# Substitutions in a minibinder against the nicotinamide riboside transporter PnuC

The target is the nicotinamide riboside transporter PnuC from an Acidobacteriota bacterium.

Target sequence: MSHWLAENWFELLAVVLTIYSIWLATKEDIWYYPTGLVALAMYTWLYFHAKLYAESLLQIICFALMVYGWYEWLYGGARHTQLPVTRTPRWGWMWGTAAGVLGSALTILVQLKFTDNPNPWVDSSLFAWSLVAQWMTARKWLENWLLWVVINTVSVPLYIVRWQHGAHLGLTAGLYVGLWLLAIKGYRDWRRSLASA

Starting binder sequence: GKEEKIKELKKERKILIKLLKKAIKNFKKKLKKYLKKIKNGEKDVHKEQNAALLSLFFAQFYFAHLVAVIAEIEDLENQ

Computed backbone of the complex, before any changes:
């Protein structure tokens, strides 16, 4: 156990902080952003040292989206007030879908050309759609939680398979189960917030 | 207005249920093929694994869209 902790403590801290940060997001708490940015930096480091350089680089892009989202939650409402929960507008669905499809295709092509990733199809798709979901979270659109449910449902079996081939991804499979549950909670909580507006 | 929006959403709901059923059938087909190859001890199953995971994604995408439509109908009917 102590040997396991010495090898896995940083991942464990990153998992706990990520879960806590997402729980704050379900409560519309602005502290989601500072705690989430720290967790994201920790996962950038984890992916880099696991030699998953594409995933590490893409986390940096997600960092920029979170900084944008921090500003939007504070000042994106009418007359620079707090941003309320709203439903995703038709244009959001249109551009989100286009970004997800085209982003997946682009990321697949980049990974096929520049990396030795043996399974770029699913990984690239999950990442591109995660960027779309993160953008929807930054806009405080209710349906961001439903997209996270989709992403997490696919991520659990993917990381279980990876865990069978590498011990360091086992906590990450557990993380995605936790995030799956939090996405359902987030949808319910934000739907209530939308109804009371 | 509101009643016309509800009517359009109910039409969309019906279409999504049909699409979801087809997507679930396709996922089951891809999963069965993948599991059969694993049971037979085949080693190169990347294509079947990808097909199963991607079909799961599409089924889940239709399910999520259906949940969103049902929720909007309920919210409009309770106003």
């Amino acid at each position: 156990m102590s040997h396991w902790l010495a090898e896995n403590w940083f991942e464990l801290l990153a998992v706990v902080l990520t879960i806590y940060s997402i729980w704050l997001a379900t409560k519309e708490d602005i502290w989601y952003y500072p705690t989430g940015l720290v967790a994201l930096a920790m996962y950038t480091w984890l992916y880099f040292h696991a030699k998953l350089y594409a995933e590490s680089l893409l986390q940096i892009i997600c960092f920029a989206l979170m900084v944008y989202g921090w500003y939007e939650w504070l000042y994106g409402g009418a007359r620079h007030t707090q941003l309320p929960v709203t439903r995703t507008p038709r244009w959001g669905w249109m551009w989100g879908t286009a970004a997800g499809v085209l982003g997946s295709a682009l990321t697949i092509l980049v990974q096929l050309k520049f990396t030795d990733n043996p399974n770029p199809w699913v990984d690239s798709s999950l990442f591109a759609w995660s960027l779309v979901a993160q953008w929807m979270t930054a806009r405080k659109w209710l349906e961001n939680w439903l997209l996270w449910v989709v992403i997490n449902t696919v991520s659990v079996p993917l990381y279980i398979v990876r865990w069978q081939h590498g011990a360091h991804l086992g906590l990450t499979a557990g993380l995605y189960v936790g995030l799956w549950l939090l996405a359902i909670k987030g949808y319910r909580d934000w739907r209530r917030s939308l109804a009371s507006a | 207005g509101k009643e016309e929006k509800i009517k359009e959403l109910k039409k969309e709901r019906k279409i999504l249920i049909k699409l979801l059923k087809k997507a679930i059938k396709n996922f089951k087909k891809k999963l069965k093929k993948y599991l059969k190859k694993i049971k037979n001890g085949e080693k190169d199953v990347h294509k079947e694994q990808n097909a199963a995971l991607l079909s799961l994604f599409f089924a889940q995408f239709y399910f999520a869209h259906l949940v969103a439509v049902i929720a909007e109908i309920e919210d409009l009917e309770n106003q």

All structures and binding effects described here are computed predictions, and none has been measured.

## Leu56 to Ile and Asp75 to Glu

Binder Leu56 to Ile with Asp75 to Glu — predicted call: much worse than the starting design. Both positions lie on the binder's second helix, where Leu56 rests against target Val154 and Asp75 forms salt bridges with target Arg87 and Arg191. Ile moves a branch closer to the backbone, and Glu keeps the charge but extends it by a methylene group. The variant has no reliably modelled binding position, and the two effects cannot be separated here. The starting design remains the current lead.

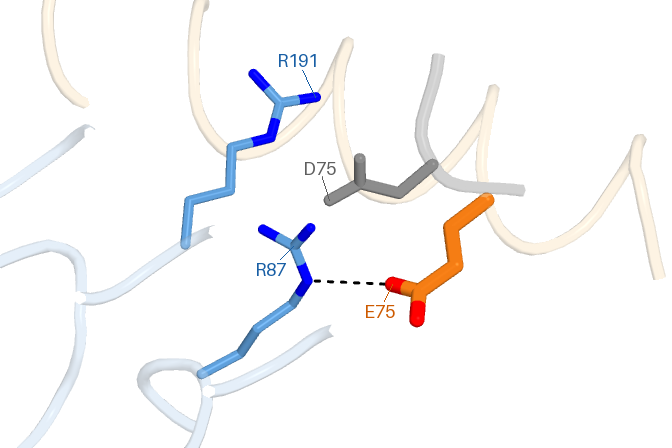
Asp75 to Glu beside target Arg87 and Arg191, with the old side chain in gray, the new one in orange and target residues in blue. Each close-up shows one of several predicted models, with close polar atoms joined by dashes; some don't hold up in repeat predictions, and the text doesn't count them.

## Ala64 to Gly

Ala64 to Gly is expected to weaken binding greatly. The methyl group of Ala64, partway along the second helix, meets target Leu146. Gly removes that group and makes the backbone more flexible, either of which could explain why no dependable complex is obtained. Ala64 stays.

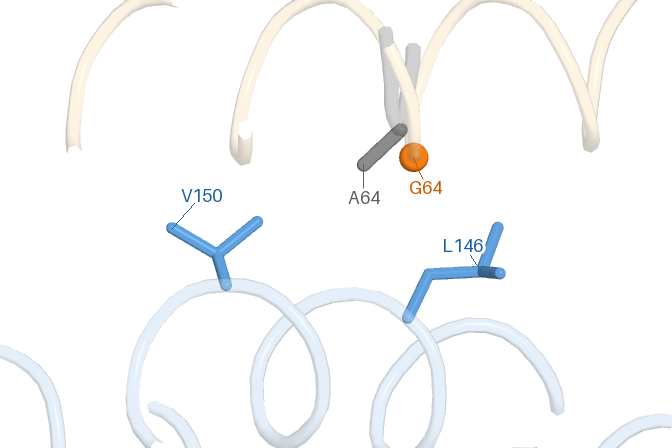
Ala64 to Gly near target Leu146 and Val150, with the variant overlaid on the earlier design's pose.

## Glu74 to Asp

The Glu74 to Asp change seems to hurt predicted binding. Near the end of the second helix, the shorter acid still forms the salt bridge that Glu74 makes with target Arg191. However, the backbone of binder Ala71 loses its hydrogen bond to that arginine, while binder Ala68 gains contact with target Glu143. The longer Glu may hold Arg191 where it can also reach the binder's backbone, and it is retained.

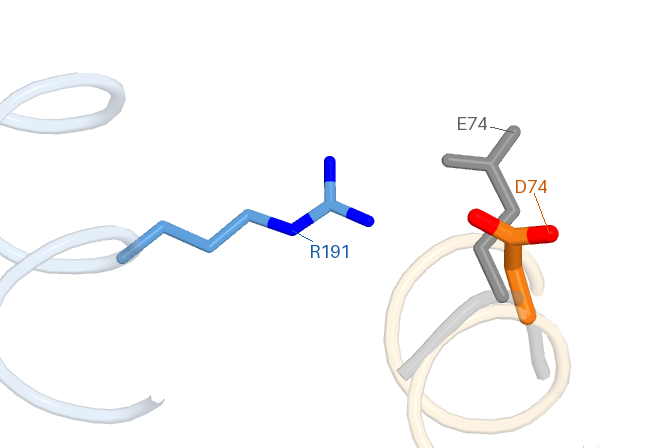
Glu74 to Asp beside target Arg191.

## Ala71 to Ile

Ala71 to Ile — predicted call: much worse. In the current lead, Ala71 lies against target Arg191 and hydrogen-bonds to it through the backbone. With Ile, the binder cannot be placed with confidence. A bulky, branched hydrocarbon plausibly crowds the arginine while offering nothing to its charge. The substitution is dropped.

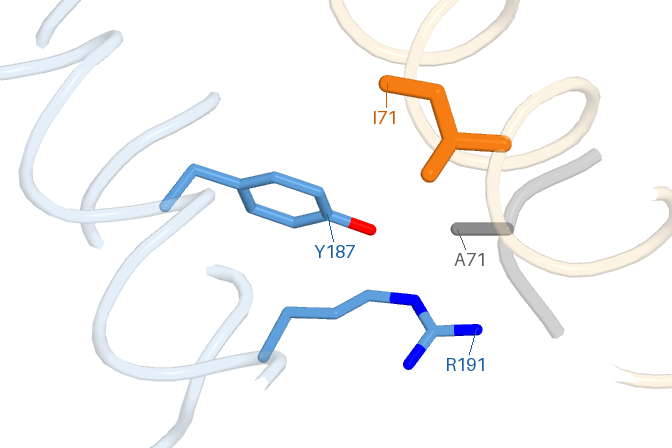
Ala71 to Ile near target Tyr187 and Arg191.

## Leu53 to Glu and Asp75 to Glu

Leu53 to Glu with Asp75 to Glu is expected to weaken binding sharply, and no reliable complex emerges. Leu53 ordinarily sits among target Val122, Pro157 and Leu158, a nonpolar patch where burying a carboxylate should be costly. The variant also lengthens the acid that pairs with target Arg87 and Arg191, so the loss cannot be assigned to position 53. Neither substitution is kept.

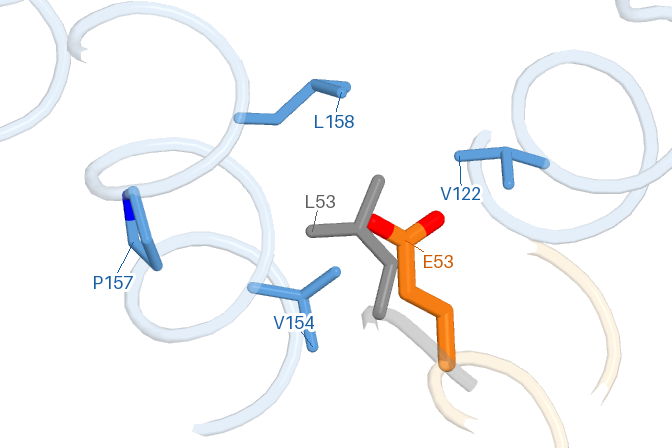
Leu53 to Glu among target Val122, Val154, Pro157 and Leu158.

## Glu72 to Lys and Asp75 to Glu

Combining Glu72 to Lys with Asp75 to Glu seems to hurt predicted binding badly. In the current lead, Glu72 touches target Arg87, which is also a salt-bridge partner of Asp75. Lys would bring a positive charge toward that arginine, but the variant's placement is too uncertain to confirm repulsion, and Glu75 is again a possible cause. The current lead is unchanged.

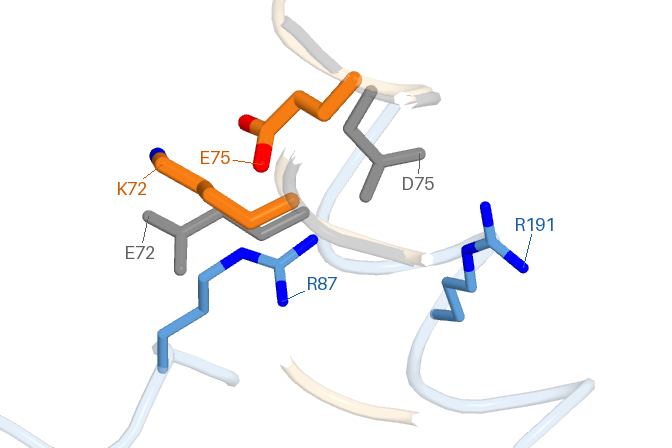
Glu72 to Lys and Asp75 to Glu near target Arg87 and Arg191, with the variant overlaid on the earlier design's pose.

## Leu54 to Asp and Phe57 to Met

Leu54 to Asp with Phe57 to Met — predicted call: much worse. Leu54 covers target Val122, and the ring of Phe57 nestles against target Trp129, Val150 and Val154. Asp puts a charge beside a nonpolar surface, while Met trades a broad, rigid ring for a flexible chain. Either could account for the lack of a well-defined complex, and both are discarded.

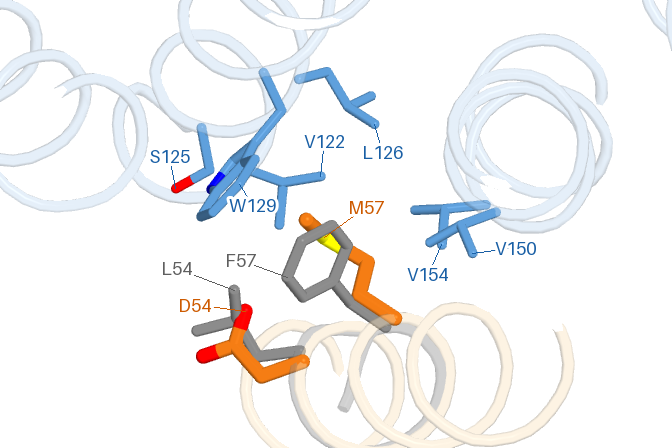
Leu54 to Asp and Phe57 to Met near target Val122, Trp129, Val150 and Val154, with the variant overlaid on the earlier design's pose.

## Asp75 to Glu

Asp75 to Glu alone is expected to weaken binding severely, again leaving no dependable binding position. Because the charge is conserved, the likely explanation is geometric: the short Asp appears to set its carboxylate at a suitable distance from both target Arg87 and Arg191. This substitution could by itself explain the three earlier losses that include it, so those variants say little about their other substitutions. Asp75 stays.

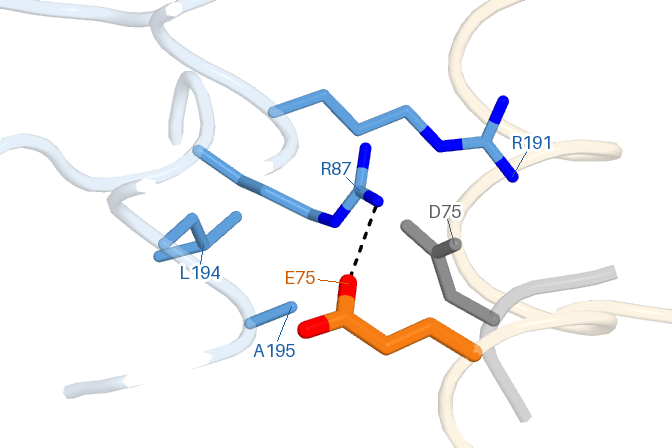
Asp75 to Glu near target Arg87, Arg191, Leu194 and Ala195.

## Glu74 to Lys

The Glu74 to Lys change seems to hurt predicted binding. The salt bridge to target Arg191 disappears, Lys74 finds no lasting partner, and binder Ala71 loses both its hydrogen bond and its packing with the arginine. Elsewhere, binder Gln49, Asn50 and Phe61 gain contacts with target Asn119, Trp121 and Trp93, respectively, which evidently do not compensate. Together with the Asp74 variant, this suggests that both charge and reach matter here. Glu74 is retained.

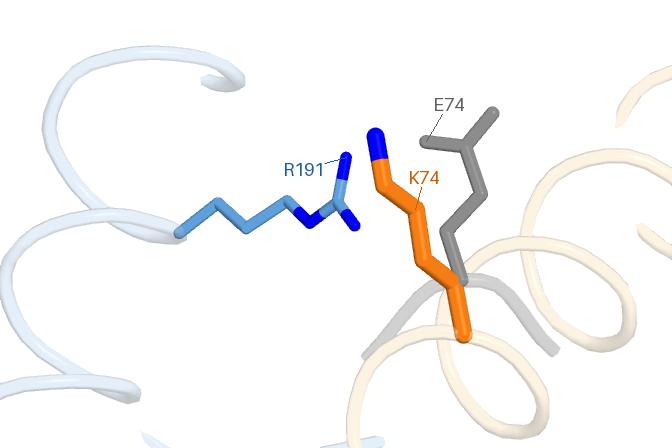
Glu74 to Lys beside target Arg191.

## His46 to Tyr

His46 to Tyr — predicted call: better. Position 46 lies near the start of the second helix, and neither His nor Tyr holds a persistent contact with the target in this comparison. The contacts therefore do not explain the gain. The Tyr46 variant becomes the current lead.

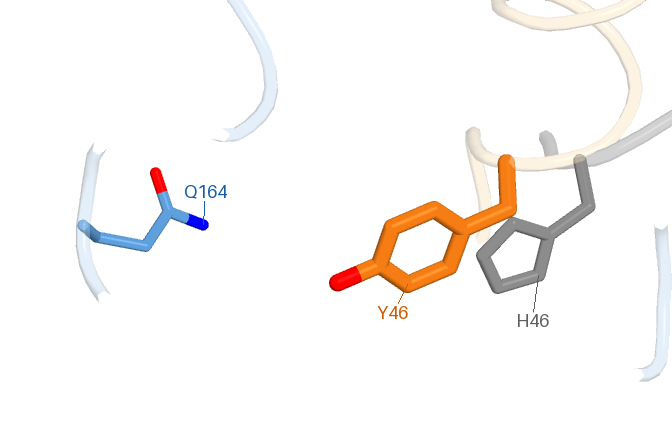
His46 to Tyr near target Gln164.

## Asn50 to Glu

Asn50 to Glu is expected to improve binding. Asn50 hydrogen-bonds to target Asn119 in the starting design, but in the current lead it only grazes Asn119 and Val122. Glu50 lies against target Asn119, Trp121 and Val122 and hydrogen-bonds to the backbone of the latter two. Binder Tyr46 also gains contact with target Pro118, and binder Leu54 with Trp121.

Target Trp121 and Val122 are in the first turn of a helix, where backbone NH groups lack partners within the helix. A carboxylate long enough to reach them can cap that turn, which is a plausible source of the gain. Glu50 joins Tyr46 in the current lead.

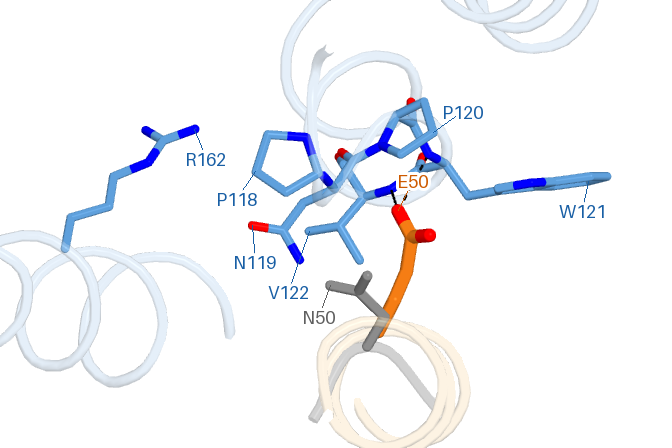
Asn50 to Glu beside target Pro118, Asn119, Pro120, Trp121 and Val122.

## Ala68 to Glu and Glu72 to Asp

Pairing Ala68 to Glu with Glu72 to Asp seems to hurt predicted binding. Ala68 only brushes target Arg87, Glu143, Leu146 and Tyr187. Glu68 contacts and hydrogen-bonds to target Trp93, but brings its negative charge close to Glu143. Asp72 turns the simple contact between Glu72 and target Arg87 into a salt bridge. Repulsion from Glu143 may outweigh these new polar interactions, although neither substitution is tested alone. Neither is carried forward.

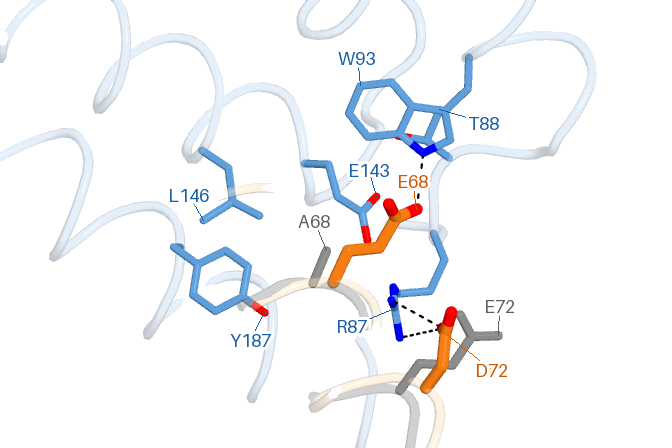
Ala68 to Glu and Glu72 to Asp near target Arg87, Trp93, Glu143, Leu146 and Tyr187.

## Gln49 to Ile and Leu53 to Val

Gln49 to Ile with Leu53 to Val — predicted call: worse. In the current lead, Gln49 hydrogen-bonds to target Asn119 and leans on Val161, whereas Ile49 cannot form that bond and only skims Val161. The shorter Val53 keeps contact with target Val122 but no longer reaches Pro157 or Leu158. Both the lost hydrogen bond and the less complete packing may contribute. Gln49 and Leu53 stay.

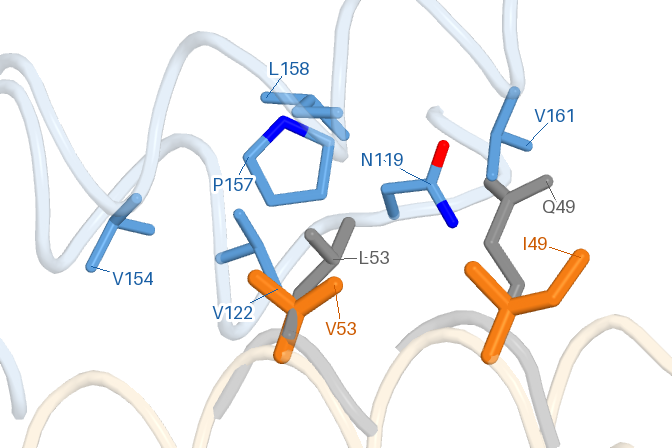
Gln49 to Ile and Leu53 to Val near target Asn119, Val122, Pro157, Leu158 and Val161.

## Leu56 to Ile and Glu72 to Lys

Leu56 to Ile with Glu72 to Lys is expected to weaken binding greatly. Leu56 sits firmly against target Val154, but Ile56 makes only glancing contact with Thr153 and Val154. Lys72 still touches target Arg87, now placing a positive side chain beside another. With Asp75 intact, this variant shows that the pair is unfavorable in its own right, though not how the cost divides between looser packing and charge. Both are dropped.

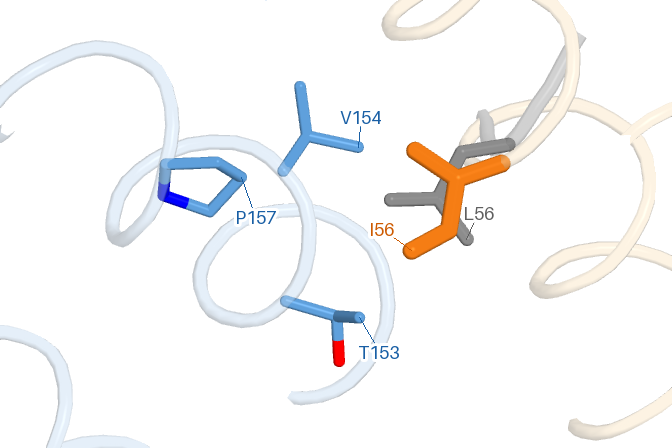
Leu56 to Ile near target Thr153, Val154 and Pro157.

## Gln60 to Ser and Ala71 to Asp

Combining Gln60 to Ser with Ala71 to Asp seems to help predicted binding. Gln60 contacts target Val150 and Thr153, and the smaller Ser keeps only Val150. Asp71 stays against target Arg191, forms a salt bridge with it in place of Ala71's backbone hydrogen bond, and also touches and hydrogen-bonds to target Tyr187.

The contrast with Ile71 suggests that this site accepts a side chain larger than Ala when it complements the polar neighbors. The new Asp71 interactions offer a reasonable explanation, but no variant separates them from the effect of Ser60. Both substitutions enter the current lead.

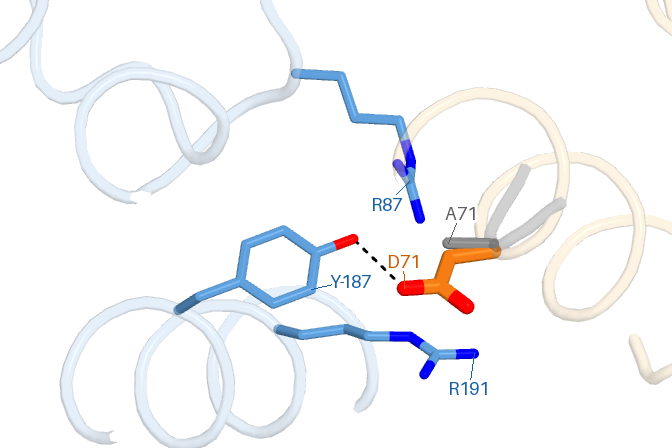
Ala71 to Asp near target Arg87, Tyr187 and Arg191.

## Tyr46 to Pro

Tyr46 to Pro — predicted call: essentially no difference. Tyr46 rests on target Pro118, whereas Pro46 makes only light contact with Pro118 and Asn119. Binder Gln49 loses its hydrogen bond to Asn119, and the backbone of binder Lys43 gains one to target His165, so these shifts may offset each other. Proline is often tolerated near the start of a helix, and an aromatic ring appears unnecessary here. The current lead keeps Tyr46.

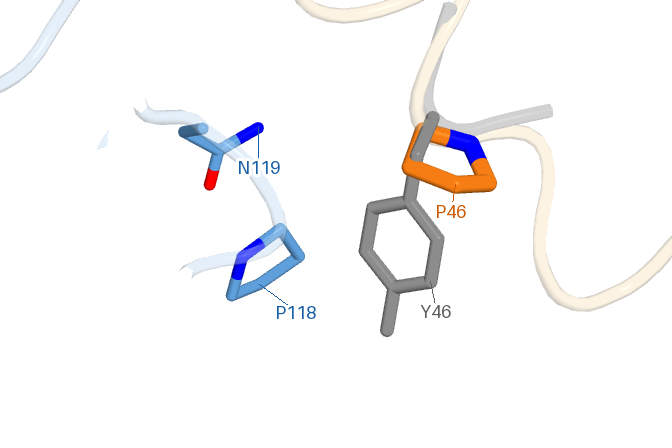
Tyr46 to Pro near target Pro118 and Asn119.

## Final design

The best design overall carries His46 to Tyr, Asn50 to Glu, Gln60 to Ser and Ala71 to Asp. It is predicted to bind far better than the starting design, with a confidently modelled interface. The second helix supplies nearly all the contacts, and Glu8 on the first helix adds a salt bridge to target Arg90.

Final binder sequence: GKEEKIKELKKERKILIKLLKKAIKNFKKKLKKYLKKIKNGEKDVYKEQEAALLSLFFASFYFAHLVAVIDEIEDLENQ

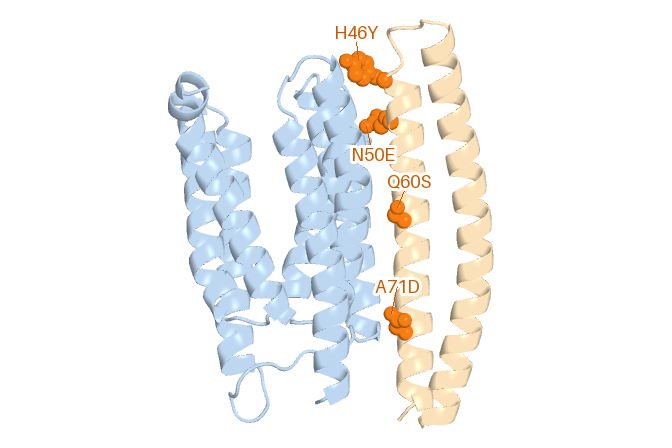
The whole final complex, with the target in pale blue, the binder in pale orange and side chains that differ from the starting design as orange spheres.

## What the predictions favor against this target

The predictions favor a helix with a nonpolar middle and polar anchors at both ends. At the first end, binder Glu50 reaches the backbone of target Trp121 and Val122, and Gln49 hydrogen-bonds to target Asn119. Position 46 accepts Tyr or Pro about equally.

In the middle, binder Leu53, Leu54, Leu56, Phe57, Phe61, Ala64 and Val67 cover a largely hydrophobic target surface that includes Val122, Trp129, Leu146, Val150, Val154, Pro157 and Leu158. Ser fits at position 60, at least alongside Asp71. Gly64 is strongly disfavored. Variants that shorten, reshape or charge the leucines or replace Phe57 also fare worse, although each carries a second substitution.

At the far end, target Arg87 and Arg191 favor acids of particular lengths on the binder: Asp at 75, Glu at 74 and, with the support of a paired variant only, Asp at 71. The predictions argue against Glu75, Asp74, Lys74 and Ile71. Less directly, they also discourage Lys72 beside target Arg87 and an acid at position 68, which approaches target Glu143.